# Building a Binder for an NmrA-like Domain, One Substitution at a Time

Our target is a bacterial NmrA-like domain-containing protein.

Target sequence: MDIDIVTGDLVTSSIDELASLFAQYDTVIGCAGYAAGIDTPMKLAKAALQSGIPRYFPWQFGVDFEAIGRGGPQDIFDAQLDVRELLRSQSKTDWVIISTGMFMSYLFEPEFGVVDLEKNAVNALGSFDTAVTLTTPEDIGVLTAEIVFYEPTISNEIVFLAGDTVTYGELADKLEAGLNRPFSRSVWTVPVLMEELANDPQNMMRKYRAAFGIGRGMAWDKAGTFNAREGIKVTDVSDWINANLSGK

Starting binder, a minibinder of 68 residues: MDLRIIVFRNDDDDDDDDDFDEDELKKLVKEAKKRSKDNPEGLALALPLALALAEYFDVIIVLKRKKR

Folding the sequences together gives this model.
């Protein structure tokens, strides 16, 4: 297998230029996030469809946007549903959507505020019974590669992954067990999260906290996931705490 | 199989240290491929995906399967 790495500019590249590039290939995988703004996933999807390529993996790698529905506090999720609508509107290009939950490292970012290791605190979004599905970026990479090469070919399907699915109460228990120390436990209720968002309506972090506090579409059963059905080992929350937080 | 990783520049002009190192990624991908006995093509794909998902860089990956 020859590996070739090139550079490009999503801001200045046209859909026509991207489509001409893609037309030479069998599969395109969009992992360019929002590099050219909120419309980046739609731009790439349009280029993939215009190219006539047989198979496209859009930049999704997120939560269950269809269960969430439109009009919630995180408008990026509406943009992701628009991409799904476009892909479903045609049959020349097969699509494969990968649903990962929240990236596991993001849950532990100090700025996100759910886990505060300096104060030994867990701030549950919504309630302690509210759940979140989490998968590490490393596992998403491995599992996506497994899906790309899977036989028989996976097409026109949403594939769910899970490293772990936990409630915020279970998260606090796992932190206490893994770090061998007590954690205080507080709840950021949905009304509080929505009020904080209203005070800074363009704040991406506050949009995410409010959406995850509402909880709809943020969690699914691990037993039905691709990794569980295939018996592929993944990092769970306890593993991640041990590997990344020990000694902190 | 032909694997092409299309790396897009960071649009943030505030920090010149954000420059992507193509040679370092190529070395990491080749090393990952050598270490996988079960699925070298899968691991060679998995590494750039994991780095992009960890916000190290933005990529589009394009694959062309060789005929058997």
């Amino acid at each position: 297998m020859d590996i070739d790495i090139v550079t490009g500019d999503l801001v200045t590249s046209s859909i026509d230029e991207l489509a001409s590039l893609f037309a030479q290939y069998d599969t395109v995988i969009g992992c360019a996030g929002y590099a050219a703004g909120i419309d980046t996933p739609m731009k790439l999807a349009k280029a993939a469809l215009q190219s006539g390529i047989p198979r496209y993996f859009p930049w999704q790698f997120g939560v269950d946007f269809e269960a969430i529905g439109r009009g919630g506090p995180q408008d990026i999720f509406d943009a992701q549903l628009d991409v799904r609508e476009l892909l479903r509107s045609q049959s020349k290009t097969d699509w494969v959507i990968i649903s990962t939950g929240m990236f596991m490292s993001y849950l532990f970012e100090p700025e996100f505020g759910v886990v505060d290791l300096e104060k030994n605190a867990v701030n549950a979004l919504g309630s302690f019974d509210t759940a979140v599905t989490l998968t590490t970026p490393e596992d998403i990479g491995v599992l996506t590669a497994e899906i790309v090469f899977y036989e028989p070919t996976i097409s026109n399907e949403i594939v769910f992954l899970a490293g772990d699915t936990v409630t915020y109460g279970e998260l606090a228990d796992k932190l206490e067990a893994g770090l061998n120390r007590p954690f205080s436990r507080s709840v950021w209720t949905v009304p509080v999260l929505m009020e904080e968002l209203a005070n800074d309506p363009q704040n991406m972090m506050r949009k995410y906290r409010a959406a995850f506090g509402i909880g709809r579409g943020m969690a699914w059963d691990k037993a039905g996931t691709f990794n569980a059905r295939e018996g592929i080992k993944v990092t769970d929350v306890s593993d991640w705490i041990n590997a990344n937080l020990s000694g902190k | 199989m032909d694997l092409r990783i299309i790396v897009f520049r960071n649009d943030d002009d505030d920090d010149d240290d954000d420059d992507f190192d193509e040679d370092e990624l190529k070395k990491l991908v080749k090393e990952a491929k050598k270490r996988s006995k079960d699925n070298p093509e899968g691991l060679a794909l998995a590494l750039p995906l994991a780095l992009a998902l960890a916000e190290y860089f933005d990529v589009i990956i394009v694959l062309k399967r060789k005929k058997r």

Every structure and every effect on binding in this talk is computed, by a model that predicts the complex and scores its interface; nothing has been measured.

## Paired strands and the helices behind them

The first design makes two substitutions in the binder: serine in place of Glu22 and serine in place of Val59. Glu22, on helix 1, packs against the target's Ile5. Val59, on strand 2, pairs through its backbone with the target's Cys31 and Ala32. Would you keep them?

The predicted binding is weaker, so the parent stays as it was. The model no longer settles on a placement for the binder, which leaves no new contacts to read. Serine is shorter than glutamate and probably covers Ile5 less well, but the two changes came together and neither can be blamed alone.

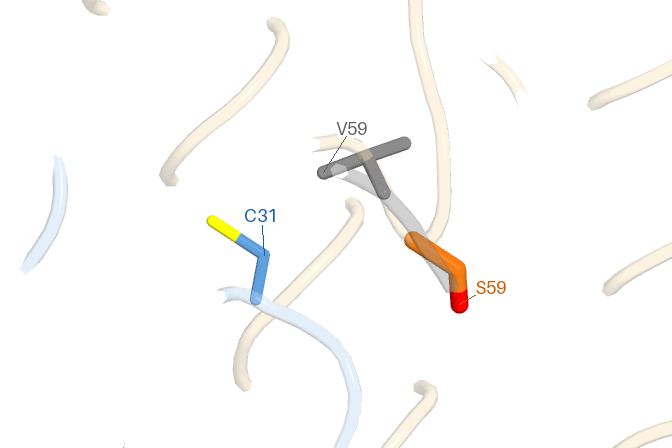
Serine in place of the binder's Val59, with the new side chain in orange, the old one in gray and the target's Cys31 in blue. Each close-up shows one of several predicted models, with close polar atoms joined by dashes; the text follows the consensus of the predictions, so the two can differ.

The next design puts glutamine in place of Val7 and methionine in place of Val59. Val7 sits on strand 1, where its backbone hydrogen-bonds with the target's Val6 and Gly8. Val59 again brings its backbone pairing with Cys31 and Ala32.

This pair underperforms the parent in silico, and neither change is kept. Once more the binder's position is uncertain. The parent's listed contacts at both sites run through the backbone, which both new residues still have, so the contacts don't explain the loss.

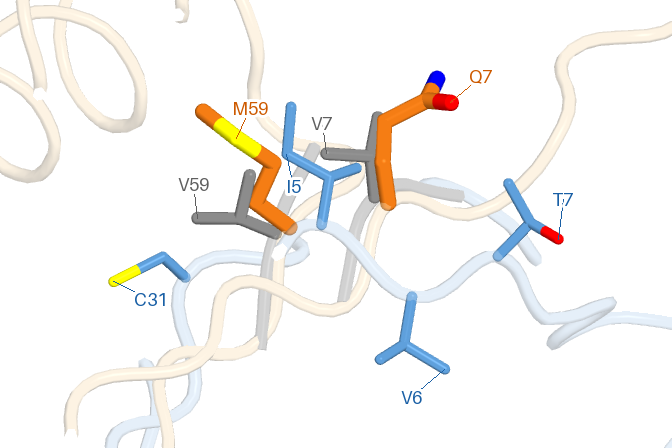
Glutamine in place of Val7 and methionine in place of Val59, near the target's Ile5, Val6, Thr7 and Cys31.

Now a single substitution: aspartate in place of Ala46. This alanine lies on helix 2 and packs against the target's Val142.

Aspartate here is computed to be unfavorable, and alanine stays. No dependable arrangement of the two proteins comes out of the prediction. A likely reason is that a charged side chain is a poor partner for a greasy valine.

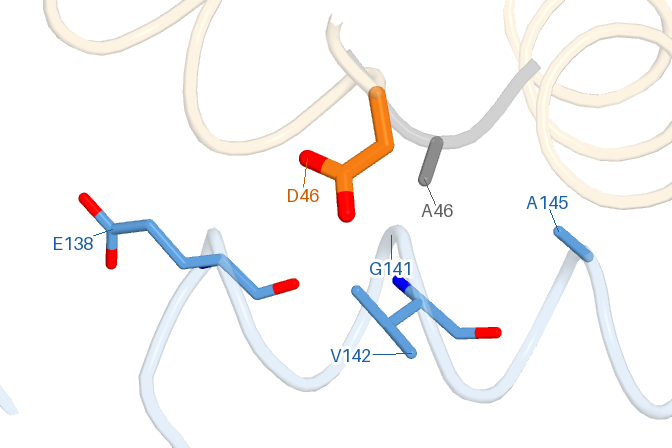
Aspartate in place of Ala46, laid onto the earlier design's pose, near the target's Glu138, Gly141, Val142 and Ala145.

Another single change, this time on helix 1: serine in place of Leu25. The leucine packs against the target's Ile5.

Predicted affinity is lower, and the parent keeps its leucine. The model can't say with any assurance where this binder sits. Serine is small and polar, so it probably can't replace the oily surface that leucine offers to Ile5.

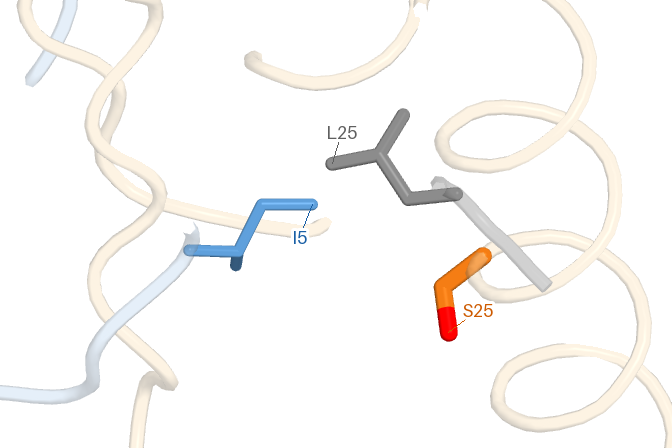
Serine in place of Leu25, laid onto the earlier design's pose, near the target's Ile5.

## Strand 2 and the approach to helix 2

Two substitutions come next: asparagine in place of Asp38 and valine in place of Ile60. Asp38, in the loop before helix 2, has no lasting contact with the target. Ile60, on strand 2, packs against the target's Phe22 and Leu44.

Together they outperform the parent in silico, and both are carried forward. Val60 still packs against Phe22 and Leu44, and Asn38 still touches nothing steadily. The contacts therefore don't reveal where the gain comes from. What they do show is that the smaller valine keeps the same greasy partners.

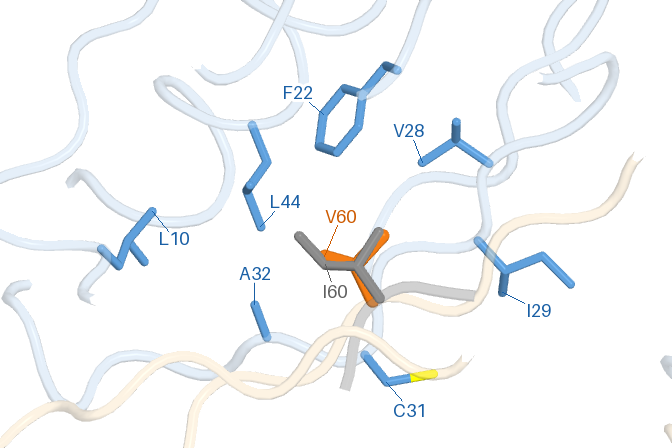
Valine in place of Ile60, near the target's Leu10, Phe22, Val28, Ile29, Cys31, Ala32 and Leu44.

From this new parent, one design places lysine at Asn10, in the loop after strand 1, and aspartate at Asn39, at the start of helix 2. Neither asparagine has a steady contact with the target.

The pair brings a predicted loss, and both asparagines stay. Lys10 only grazes the target's Ala35, and Asp39 finds no partner. Elsewhere, Leu3 loses its backbone hydrogen bond with the target's Asp4, while Leu43 and Leu47 gain packing on Ile29 and Ile140. With contacts moving both ways, the cause stays open.

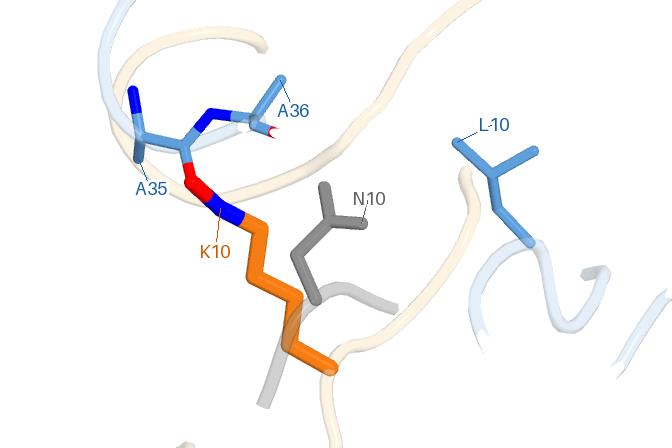
Lysine in place of Asn10, near the target's Leu10, Ala35 and Ala36.

One step along helix 2 is Pro40, which has no steady contact with the target. The next design is lysine in place of Pro40, and nothing else. What might a long, positively charged side chain find here?

The predicted gain is large, and Lys40 joins the parent. It forms a salt bridge with the target's Glu146 and packs against Ala145, Glu146 and Phe149. Opposite charges attract, so the new partnership with Glu146 is a plausible source of the improvement. It comes even though Leu3 gives up contacts with the target's Ile3 and Asp4.

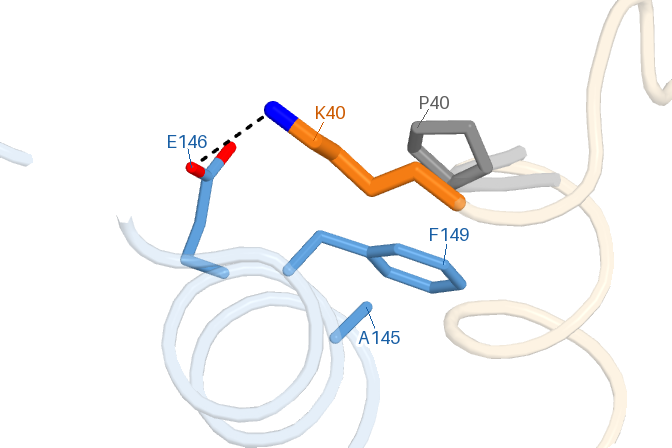
Lysine in place of Pro40, near the target's Ala145, Glu146 and Phe149.

## Helix 1 and strand 2 together

This design has methionine in place of Val29 and tyrosine in place of Val59. Val29, on helix 1, packs against the target's Ile3. Val59 now packs on Cys31 as well as pairing with Cys31 and Ala32 through its backbone.

Predicted binding is much weaker, and both valines remain. Met29 still packs on Ile3, but Tyr59 keeps only the backbone pairing with Cys31, and Leu43 loses its contact with the target's Phe149. The larger tyrosine may fit poorly beside Cys31, though the pair was never separated.

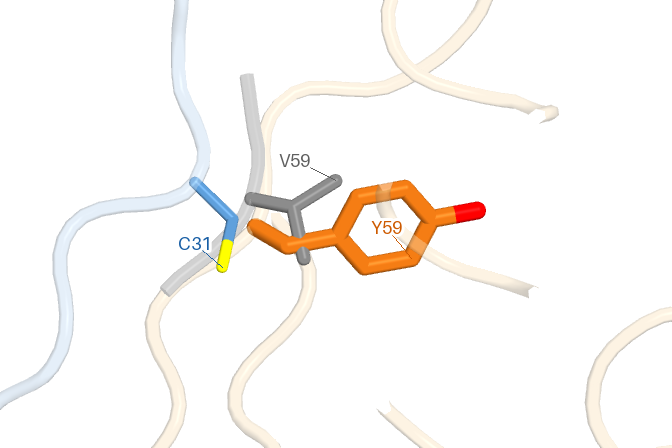
Tyrosine in place of Val59, near the target's Cys31.

We return to helix 1 with tyrosine in place of Leu25, joined by leucine in place of Lys64 on strand 2. In the current parent, Leu25 lies only lightly against the target's Ile5. Lys64 packs on a tyrosine that is also numbered 25, but belongs to the target.

The combination is computed to be strongly unfavorable, and neither change is kept. The binder's new Tyr25 has no steady contact. Leu64 packs on the target's Thr27 and pairs through its backbone with Asp26 and Thr27, while Leu47 loses Phe61 and Ile140. One possible factor is the lost positive charge at position 64, close to a target surface that includes Asp26.

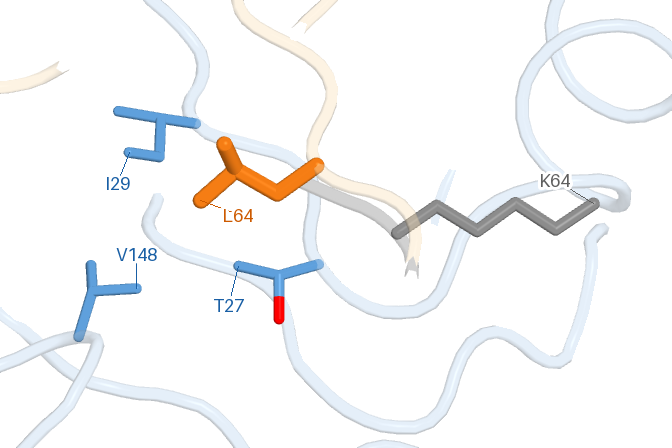
Leucine in place of Lys64, with the old binder laid onto the new pose, near the target's Thr27, Ile29 and Val148.

## The N-terminal strand and the face of helix 2

At the front of the binder, phenylalanine replaces Met1 and histidine replaces Arg4. Met1 packs on the target's Phe149. Arg4 packs on Asp2 and forms a salt bridge with Asp4.

Predicted affinity is essentially unchanged, so the parent carries on with Met1 and Arg4. Phe1 keeps Phe149 and adds Asp26, whereas His4 merely skims Asp2, Asp4 and Tyr25, without the salt bridge. A gain at one end may be offsetting a loss at the other, but this design can't prove it.

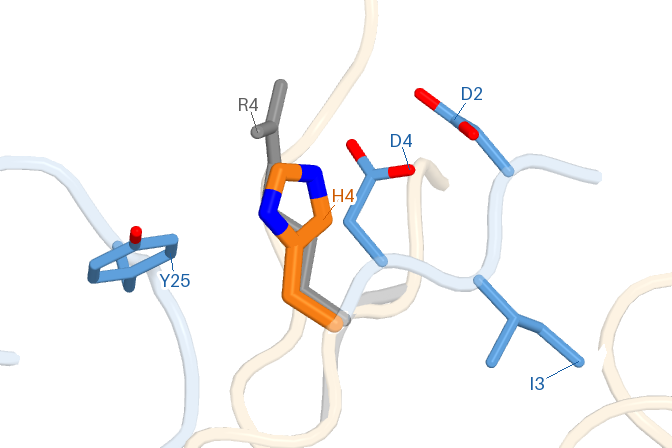
Histidine in place of Arg4, near the target's Asp2, Ile3, Asp4 and Tyr25.

On helix 2, aspartate replaces Asn39 and phenylalanine replaces Gly42. Asn39 now packs against the target's Phe149, and Gly42 just grazes Met1.

This design has higher predicted affinity than the parent, and both substitutions are carried forward. Asp39 still packs on Phe149, while Phe42 packs on the target's Asp2. Phenylalanine offers far more surface than glycine, which may help. Other contacts shift too: the side chain of Arg4 now hydrogen-bonds to the backbone of the target's Met1, and Leu3 loses its backbone pairing with Asp2.

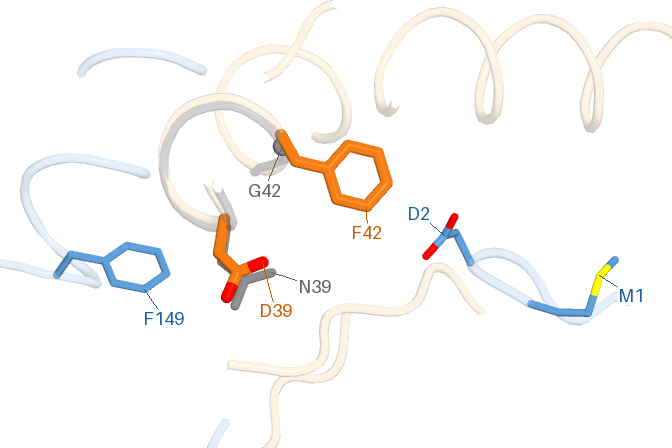
Aspartate in place of Asn39 and phenylalanine in place of Gly42, near the target's Met1, Asp2 and Phe149.

Three substitutions now arrive together: tyrosine in place of Lys30 on helix 1, and valine in place of Leu47 and threonine in place of Pro48 on helix 2. Lys30 has no steady contact. Leu47 packs on the target's Ile140, Gly141 and Thr144, and Pro48 packs on Pro137 and Gly141.

The trio is computed to be favorable, and all three changes enter the parent. Tyr30 still has no steady partner. Val47 keeps Gly141 and Thr144 but gives up Ile140. Thr48 packs on Glu138, and its side chain hydrogen-bonds to the backbone of Pro137. That polar contact, which proline's side chain cannot make, may contribute, but the three effects remain tangled.

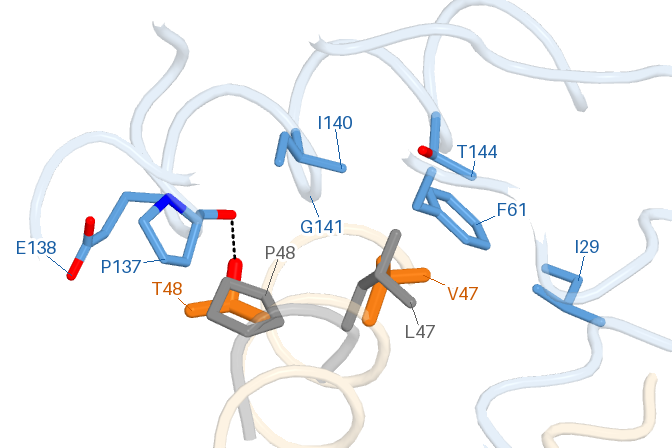
Valine in place of Leu47 and threonine in place of Pro48, near the target's Ile29, Phe61, Pro137, Glu138, Ile140, Gly141 and Thr144.

## Strand ends, charges and the loop before strand 2

Consider tyrosine in place of Phe8, on strand 1, with valine in place of Leu63, on strand 2. Phe8 packs against the target's Val6, Leu10 and Leu18. Leu63 packs on Thr27 and pairs through its backbone with Asp26 and Thr27.

There is a predicted loss, and Phe8 and Leu63 stay. Tyr8 holds on to Leu10 and Leu18 and touches Gly8, but loses Val6. Val63 keeps the backbone pairing without the packing on Thr27. Tyrosine adds a polar group in a largely greasy spot, and valine is smaller than leucine; either could matter.

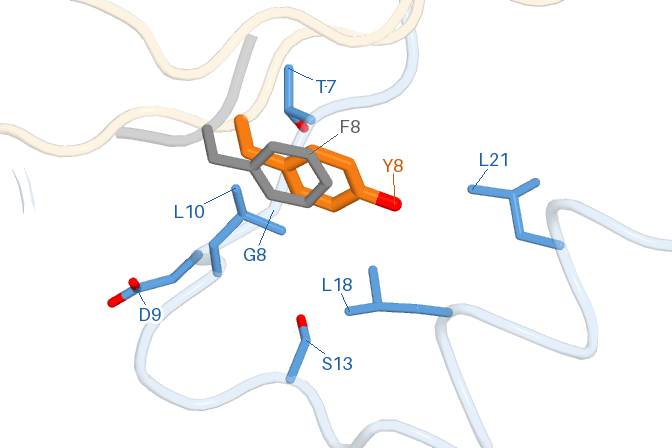
Tyrosine in place of Phe8, near the target's Thr7, Gly8, Asp9, Leu10, Ser13, Leu18 and Leu21.

The following design has lysine in place of Asp2, lysine in place of Arg4 and glycine in place of Ala44. Asp2 brushes the target's Tyr25. Arg4 forms a salt bridge with Asp4 and hydrogen-bonds to the backbone of Met1. Ala44, on helix 2, packs on Val142.

Predicted binding holds level, and none of the three is carried forward. Lys2 packs on Tyr25, and Lys4 packs on Asp4 and Val6, but no salt bridge appears. Gly44 makes only light contact with Gly141, Val142 and Ala145. Glycine has less surface to offer than alanine, so its weaker contact may cancel a benefit elsewhere.

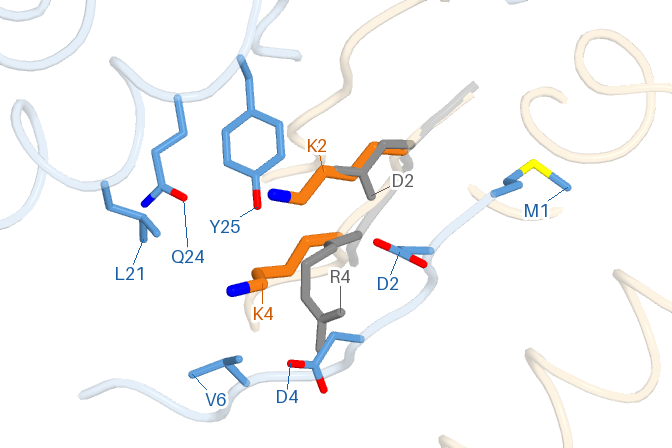
Lysine in place of Asp2 and of Arg4, near the target's Met1, Asp2, Asp4, Val6, Leu21, Gln24 and Tyr25.

Here, aspartate replaces Glu22, asparagine replaces Asp39 and proline replaces Asp58. Glu22 packs on the target's Ile5 and Asp39 on Phe149. Asp58, in the loop before strand 2, packs on Leu10 and Ala32.

The design underperforms in silico, and the parent is unchanged. Asp22 only skims Thr7, Asn39 packs on Met1 instead of Phe149, and Pro58 keeps both old partners. Aspartate is shorter than glutamate, which may explain the lost contact with Ile5, but not necessarily the whole result.

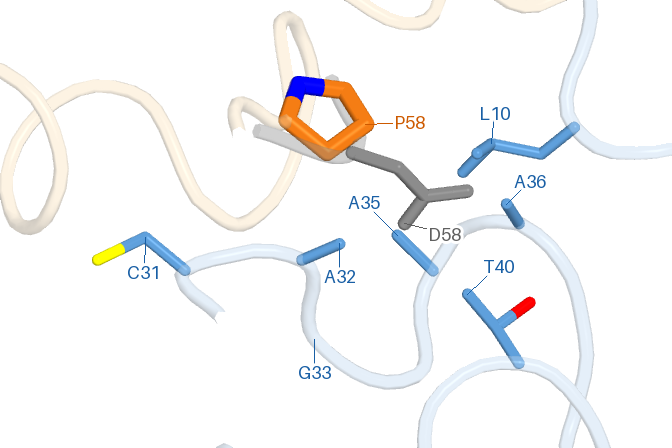
Proline in place of Asp58, near the target's Leu10, Cys31, Ala32, Gly33, Ala35, Ala36 and Thr40.

## What this target wants from a binder

That completes the series. The best design is the parent that gained Tyr30, Val47 and Thr48, which also carries Asn38, Asp39, Lys40, Phe42 and Val60. Its predicted gain over the starting binder is large.

Final sequence: MDLRIIVFRNDDDDDDDDDFDEDELKKLVYEAKKRSKNDKEFLALAVTLALALAEYFDVVIVLKRKKR

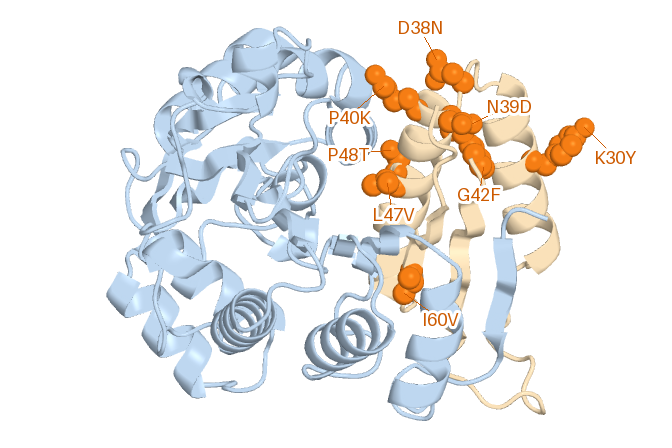
The whole final complex, with the target in pale blue, the binder in pale orange and the side chains that differ from the start as orange spheres.

The predictions favor a binder that does three things. First, it lines its two strands up with the target's strands. Strand 1 pairs along target residues 2 to 8, and strand 2 along residues 26 to 31. At position 59, serine, methionine and tyrosine all appear in weaker designs, so valine is the safer choice, although each came with a partner.

Second, it presents greasy side chains to the target's greasy patches. Leu25 faces Ile3 and Ile5, Phe8 faces Val6, Leu10 and Leu18, and Val60 faces Phe22 and Leu44. On helix 2, Leu43, Val47 and Leu51 cover the target's helices between Pro137 and Phe149. Ala46 should stay small and uncharged: aspartate there is unfavorable on its own. So is serine at position 25.

Third, it matches charge with charge. Lys40 opposite Glu146 is the clearest lesson, because that substitution was tested alone. Arg4 opposite Asp4 looks sensible, yet designs with histidine or lysine there hold level, so that salt bridge may not be essential.

Some questions stay open. Aspartate at position 39 appears in both a weaker and a stronger design, so its own effect is unknown. The same caution covers Phe42 and Thr48, which look promising but never stood alone. Testing them singly would be a good next step.